The target is the C2 Aida-type domain-containing protein from Mytilus galloprovincialis.

Target sequence: MYYRTQHSSDNEDDRQEKVKGSLLPKPVSYGGLPMLTIRVEKIGLKDAVSYIDPVITVSVKDASGSDMTAPQDTPIAMNKEGSYLIYNVDVFVQKCIDSLPLGFAIFFELKHYKPKKKDVSTKCWAFMEKDEIKEGQAALELYKKPTDFKRKKLNLLTVKPLYLHVKLLINI

Starting binder sequence: QRLPLPELSEEEIEILRSGKGEAFNRLIRKLWRRFPEYRQYFYQNNPEFYYSSSDSDEDSLFRRYSEFLLQLLQ

Computed backbone of the complex, before any changes:
């Protein structure tokens, strides 16, 4: 369920835009080119209720960590079930799979508002490498911040069975 | 129940037996992701990880998972 804003102001307009996220529409595809859709289903966290304005930023990076497409933010999660924040939104990768270079990866960053810092901070992250992309469900382990786009420092956030759950669709 | 057994080369088995290093860390994480159905059985055999705090050492998790997979291949 999506909450409406309670107040109207210049600052509330910025917050309303963040509530909706920055997901991009399905790109125009040319026939025969495989396009990836990522359904971001839910993320399991210890103390999931404690996160303020929790958003997942989805990015596609080359081997050097440079963006291949514009990063996309989910809406703020409005539903929680046990230890899980529920998103159930589709993220349309804006380039066909064949145009992405060897060594590319998809990154997922959980971001939340920290009142003490008065800013958004990354809590944890997950990734999928090119050779792991196939249709179906995936349950990705979560790593401690900071995000390492070169994947050299992989420190688990938790050893509990709490994951980022996604579903991949590849359409031609 | 019948779980698909991983088909691992002798080189991959030796990497799993080492339990450490960059090649091990890459292989064990790929297996962890490729066979999510094994995780349920792993936690049944290693329930301390299910109930532990988030501060548990990741090396212990993946080393134990490697041992679990090697036992399945026997």

Every structure and outcome described here is a computer prediction, and none has been measured in an experiment.

## Variant 1: Glu58Gln

Glu58, in the binder's fourth helix, rests against target Asn155 and Leu156 and hydrogen-bonds to the latter's backbone. Changing it to glutamine is predicted to be advantageous, and this variant becomes the current lead.

Gln58 still lies against target Leu156 and now bonds to the backbone of both Leu154 and Leu156. An amide can donate hydrogen bonds as well as accept them, which probably suits this exposed loop backbone better than a carboxylate does.

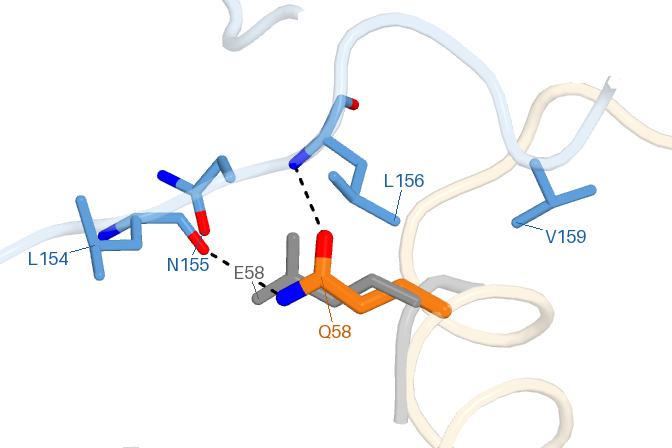
Glu58Gln, with the old side chain in gray, the new one in orange, and target Leu154, Asn155, Leu156 and Val159 in blue. These views use one predicted model apiece and draw its polar contacts as dashes; some don't hold up in repeat predictions, and the text doesn't count them.

## Variant 2: Lys30His + Tyr43Ile

Binder Lys30, in helix 2, forms salt bridges with target Glu129 and Asp131. Binder Tyr43, in helix 3, bonds to the backbone of target Val159 and leans on Pro161. The pair of changes is predicted to be damaging and is dropped.

Neither new residue keeps a steady contact, and the binder shifts. Isoleucine lacks tyrosine's reach and hydroxyl, while histidine is shorter than lysine and mostly uncharged, so either could be responsible.

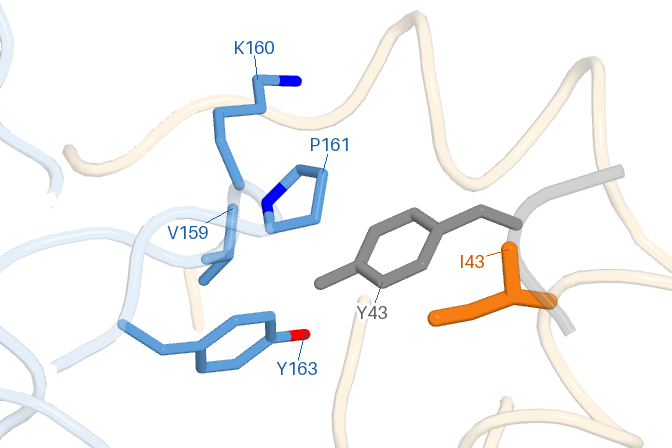
Tyr43Ile beside target Val159, Lys160, Pro161 and Tyr163.

## Variant 3: Arg29Gln

In binder helix 2, Arg29 lies against target Leu154 and bonds to its backbone. Glutamine here is predicted to be damaging, so arginine stays.

Gln29 makes the same contacts, which leaves the result without a local explanation. Its neighbours do rearrange, with binder Lys30 losing its salt bridge to target Asp131. Removing a positive charge near an acidic surface may contribute.

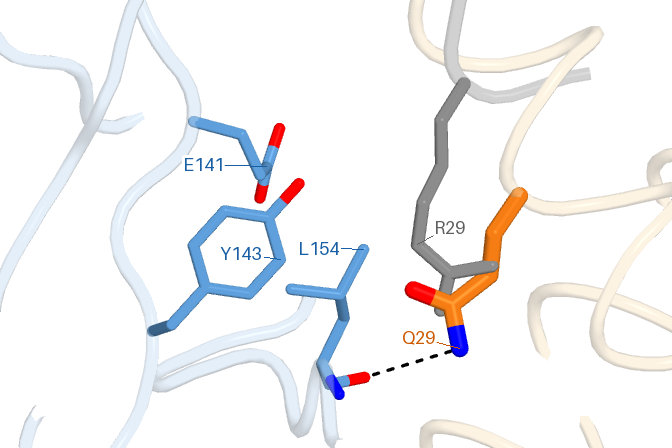
Arg29Gln with target Glu141, Tyr143 and Leu154.

## Variant 4: Trp32Arg + Tyr50Ala

Binder Trp32, in helix 2, touches target Tyr163. Tyr50, in a binder loop, rests on target Pro161 and uses its own backbone to bond to Lys160. Together the changes are predicted to be advantageous, and both join Gln58 in the current lead.

Arg32 lies along target Glu141 and forms a salt bridge with it, while Ala50 still reaches Pro161. Binder Arg33 gains a hydrogen bond to target Tyr143, although binder Lys30 parts from target Asp131. The new charge pair is a plausible source of the gain, but the two changes are not separated.

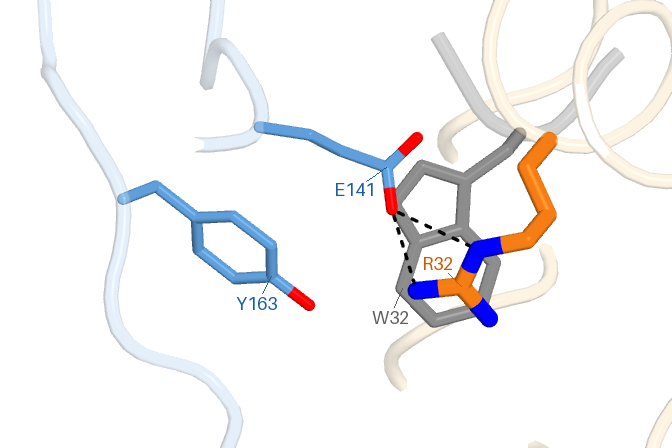
Trp32Arg next to target Glu141 and Tyr163.

## Variant 5: Arg34Met + Tyr43Arg

Arg34, in binder helix 2, only grazes target Asp131, whereas binder Tyr43 bonds to the backbone of target Val159 and sits against Lys160 and Pro161. This variant is predicted to be severely damaging and is set aside.

Met34 merely brushes target Lys134, and Arg43 retains only the Pro161 contact. The tyrosine had more to lose, making its replacement the likelier cause. A positive charge near target Lys160 may also be unfavorable.

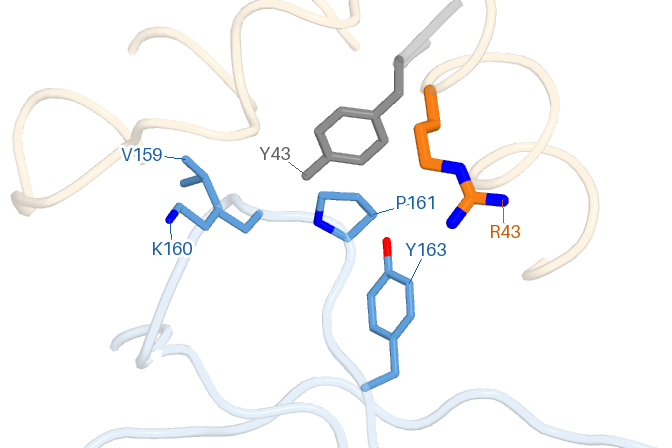
Tyr43Arg with target Val159, Lys160, Pro161 and Tyr163.

## Variant 6: Arg33Asn + Leu61Ile

From helix 2, binder Arg33 contacts target Phe127, hydrogen-bonds to its backbone and to Tyr143, and pairs with Glu132. Binder Leu61, in helix 4, touches target Val159. Replacing both is predicted to be damaging, and the current lead stands.

Ile61 preserves the Val159 contact, but Asn33 trades arginine's partners for target Leu140 and the Glu141 backbone. Binder Arg29 also loses its bond to target Leu154. A short, neutral side chain probably cannot span the site that Arg33 fills.

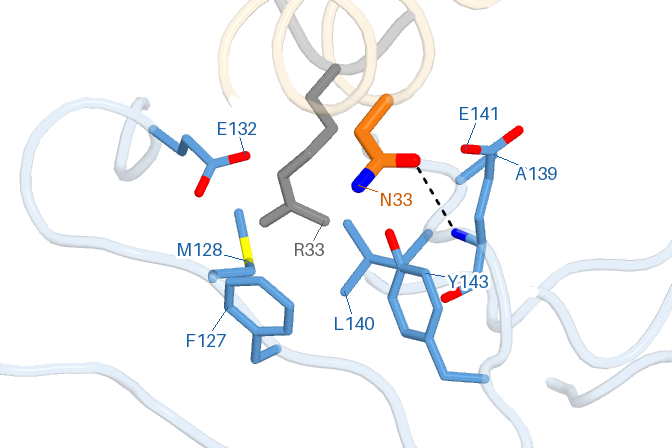
Arg33Asn among target residues including Phe127, Glu132, Leu140, Glu141 and Tyr143.

## Variant 7: Pro6Ile + Tyr51Asp + Ser56Phe

All three positions lie in binder loops. Pro6 and Tyr51 have no lasting contact with the target, and Ser56 just skims target Lys144. The combination is predicted to be advantageous, so all three changes enter the current lead.

Ile6 remains out of contact, Asp51 grazes target Lys160, and Phe56 grazes target Val159. An acid near a lysine and a ring near a valine are chemically sensible, but such faint contacts do not really explain the gain.

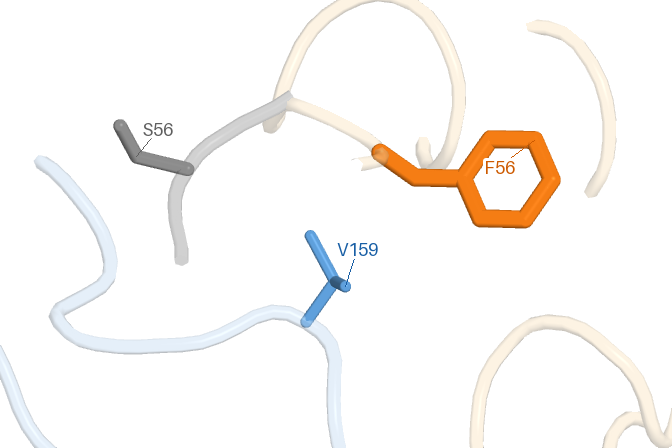
Ser56Phe near target Val159, with the old binder overlaid on the new pose.

## Variant 8: Tyr43Phe + Phe49Asp + Gln58Leu

Binder Tyr43 and Gln58 bond to the target backbone at Val159 and Leu156, respectively, and Phe49 reaches Val159 from a binder loop. The three changes are predicted to be strongly damaging, and none is kept.

Phe43 still touches target Pro161 and Leu58 touches target Leu156, but neither side chain can hydrogen-bond. Asp49 hardly meets target Val159, and the binder shifts. Nonpolar contact may be a poor substitute for those backbone bonds, though placing a charge beside the valine could also be costly.

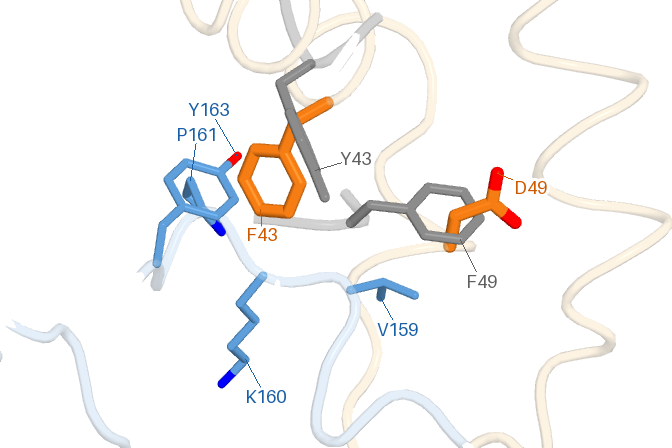
Tyr43Phe + Phe49Asp with target Val159, Lys160, Pro161 and Tyr163.

## Variant 9: Arg34Lys + Ser54Lys + Ser66Ala

In the current lead, Arg34 in helix 2, Ser54 in a loop and Ser66 in helix 4 all lack stable target contacts. Changing them is predicted to be tolerated, with essentially no difference, and the changes are not adopted.

Only Lys54 reaches the target, lightly, at Lys160, to which the backbone of binder Asp51 now also bonds. These positions appear peripheral.

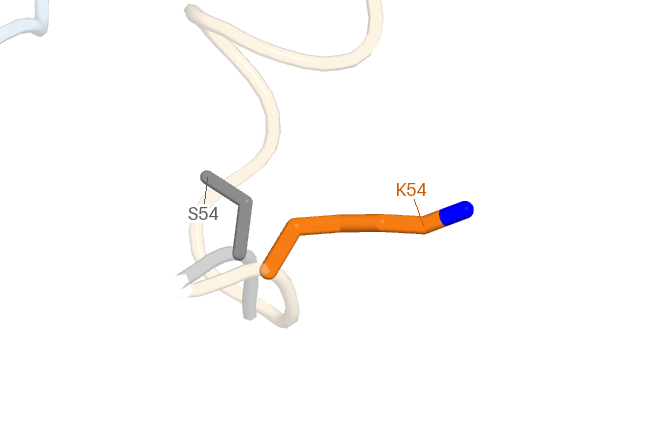
Ser54Lys, with no target residue close enough to draw.

## Variant 10: Arg29Lys + Arg32Asn + Tyr43Val

Binder Arg29 and Tyr43 hold the target backbone at Leu154 and Val159, while binder Arg32 pairs with target Glu141. This set is predicted to be highly damaging and is discarded.

The binder moves, with Lys29 turning to target Phe127, Glu129 and Glu132. Asn32 scarcely reaches target Glu141, and Val43 touches target Val159 without bonding to it. The new salt bridges apparently cannot repay these losses, although no single change can be blamed.

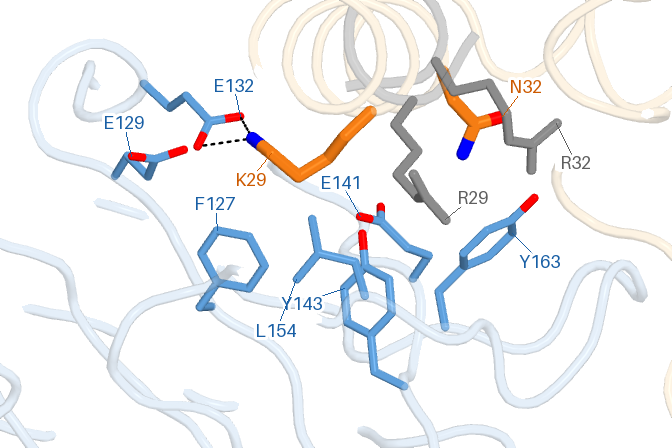
Arg29Lys + Arg32Asn among target residues including Phe127, Glu129, Glu132, Glu141 and Leu154.

## Variant 11: Arg34Lys

Binder Arg34, which has no steady partner on the target, now changes alone. Lysine is predicted to be tolerated but neutral, so the current lead keeps arginine.

Lys34 finds no partner either, though the backbone of binder Asp51 again bonds to target Lys160. Preserving the charge at an unengaged position probably disturbs little.

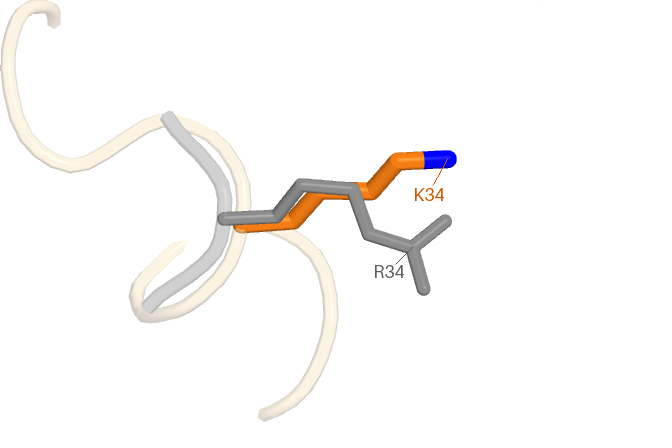
Arg34Lys, with no target residue within drawing range.

## Variant 12: Ser54Lys

Ser54 sits in a binder loop without a firm hold on the target. On its own, its change to lysine is predicted to be tolerated, about level with the current lead, and is not carried forward.

The backbones of binder Lys54 and Asp51 both bond to target Lys160. Added hydrogen bonds need not bring a gain, perhaps because in an exposed loop they only replace bonds to water.

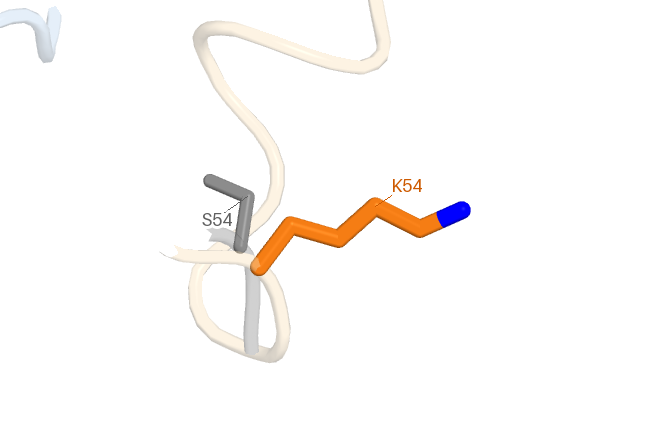
Ser54Lys, with no target residue near enough to appear.

## Variant 13: Arg39Gln + Phe49Leu + Phe56Glu

Arg39, in binder helix 3, bonds to the backbone of target Ala139 and lies against Glu141 and Tyr163. Binder Phe49 rests on target Val159, which binder Phe56 brushes. The replacements are predicted to be severely damaging, leaving the current lead in place.

Gln39 touches and bonds to target Tyr163 but gives up Ala139 and Glu141. Leu49 and Glu56 make only glancing contacts. Both the loss of arginine's reach and the thinner nonpolar cover on target Val159 could matter.

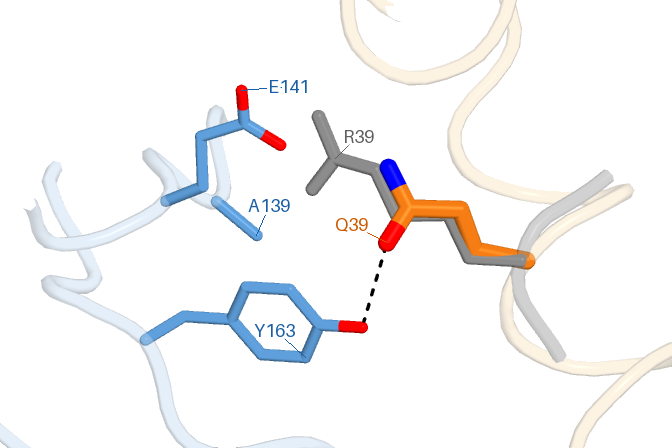
Arg39Gln with target Ala139, Glu141 and Tyr163.

## Variant 14: Phe56Pro + Gln58Lys + Leu61Arg

Binder Gln58 bonds to the backbone of target Leu156, while binder Leu61 and, faintly, Phe56 touch target Val159. Changing all three is predicted to be strongly damaging, and the variant is dropped.

The binder adopts a different pose, in which Pro56 meets target Leu156 and Val159 but Lys58 and Arg61 have no stable partners. Long, positive side chains probably fit poorly against this nonpolar patch, and proline may also reshape the binder loop.

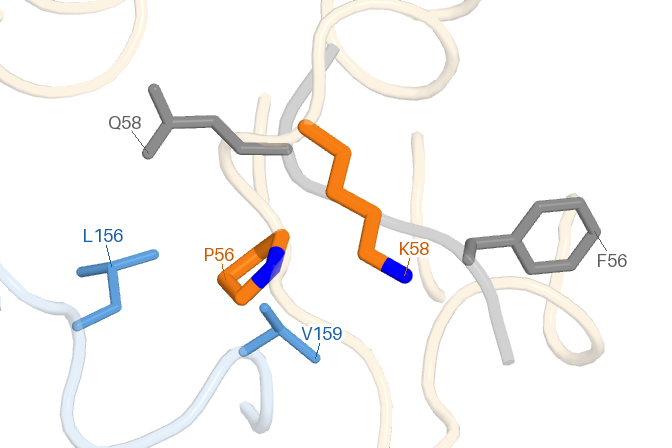
Phe56Pro + Gln58Lys near target Leu156 and Val159, with the old binder overlaid on the new pose.

## Variant 15: Arg32His

Binder Arg32 lies against target Glu141 in a salt bridge. Histidine in its place is predicted to be damaging, so arginine is retained.

His32 hydrogen-bonds to Glu141, but the charge pairing is gone. Binder Arg34 picks up salt bridges to target Glu129 and Asp131, while binder Tyr43 and Phe49 lose their packing against target Lys160 and Val159, respectively. This single change suggests that arginine's length and charge help seat the wider interface.

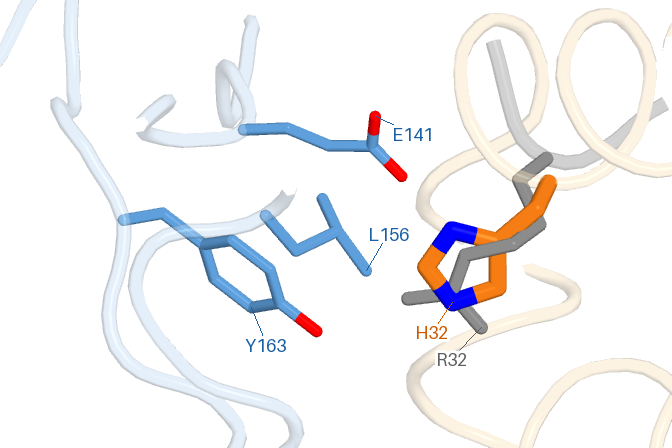
Arg32His with target Glu141, Leu156 and Tyr163.

## Variant 16: Phe49Tyr

The ring of binder Phe49 sits against target Val159. Adding a hydroxyl is predicted to be tolerated, with no appreciable effect, and phenylalanine stays.

Tyr49 only skims target Val159, Lys160 and Pro161, so an aromatic ring here seems to have some freedom in how it sits.

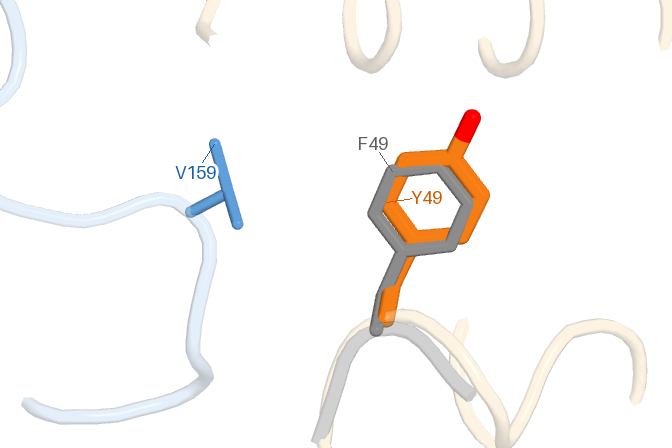
Phe49Tyr beside target Val159.

## The final design and what the target favors

The best design overall is variant 7, which carries Pro6Ile + Trp32Arg + Tyr50Ala + Tyr51Asp + Ser56Phe + Glu58Gln. It is predicted to be far better than the starting binder, and its interface is modelled with confidence.

Final binder sequence: QRLPLIELSEEEIEILRSGKGEAFNRLIRKLRRRFPEYRQYFYQNNPEFADSSSDFDQDSLFRRYSEFLLQLLQ

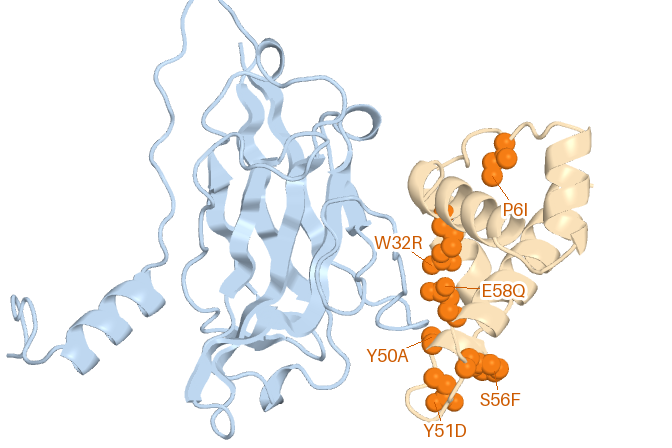
The whole final complex, with the target in pale blue, the binder in pale orange, and side chains that differ from the start as orange spheres.

Facing the target's acidic surface and nearby backbone, the predictions favor long, positive side chains. Binder Arg29 holds target Leu154, Arg32 pairs with target Glu141, Arg33 spans target Phe127, Glu132 and Tyr143, and Arg39 reaches target Ala139. Single changes support the first two arginines, while the evidence for the others comes from combinations.

Along the target loop from Leu154 to Pro161, they favor backbone hydrogen bonds surrounded by nonpolar contact. On the binder, Tyr43 and Gln58 supply the bonds, and Phe49, Ala50, Leu61 and Phe62 supply the packing. Glutamine at 58 helps on its own, whereas Tyr43 is only ever changed in company and Phe62 is never varied. Binder position 49 also accepts tyrosine, and positions 34, 54 and 66 allow some variation.

The predictions argue against shortening the interface arginines, removing the hydrogen-bonding groups at binder positions 43 and 58, or putting charges in place of the nonpolar residues around target Val159. New salt bridges to target Glu129 or Asp131 do not appear to make up for such losses.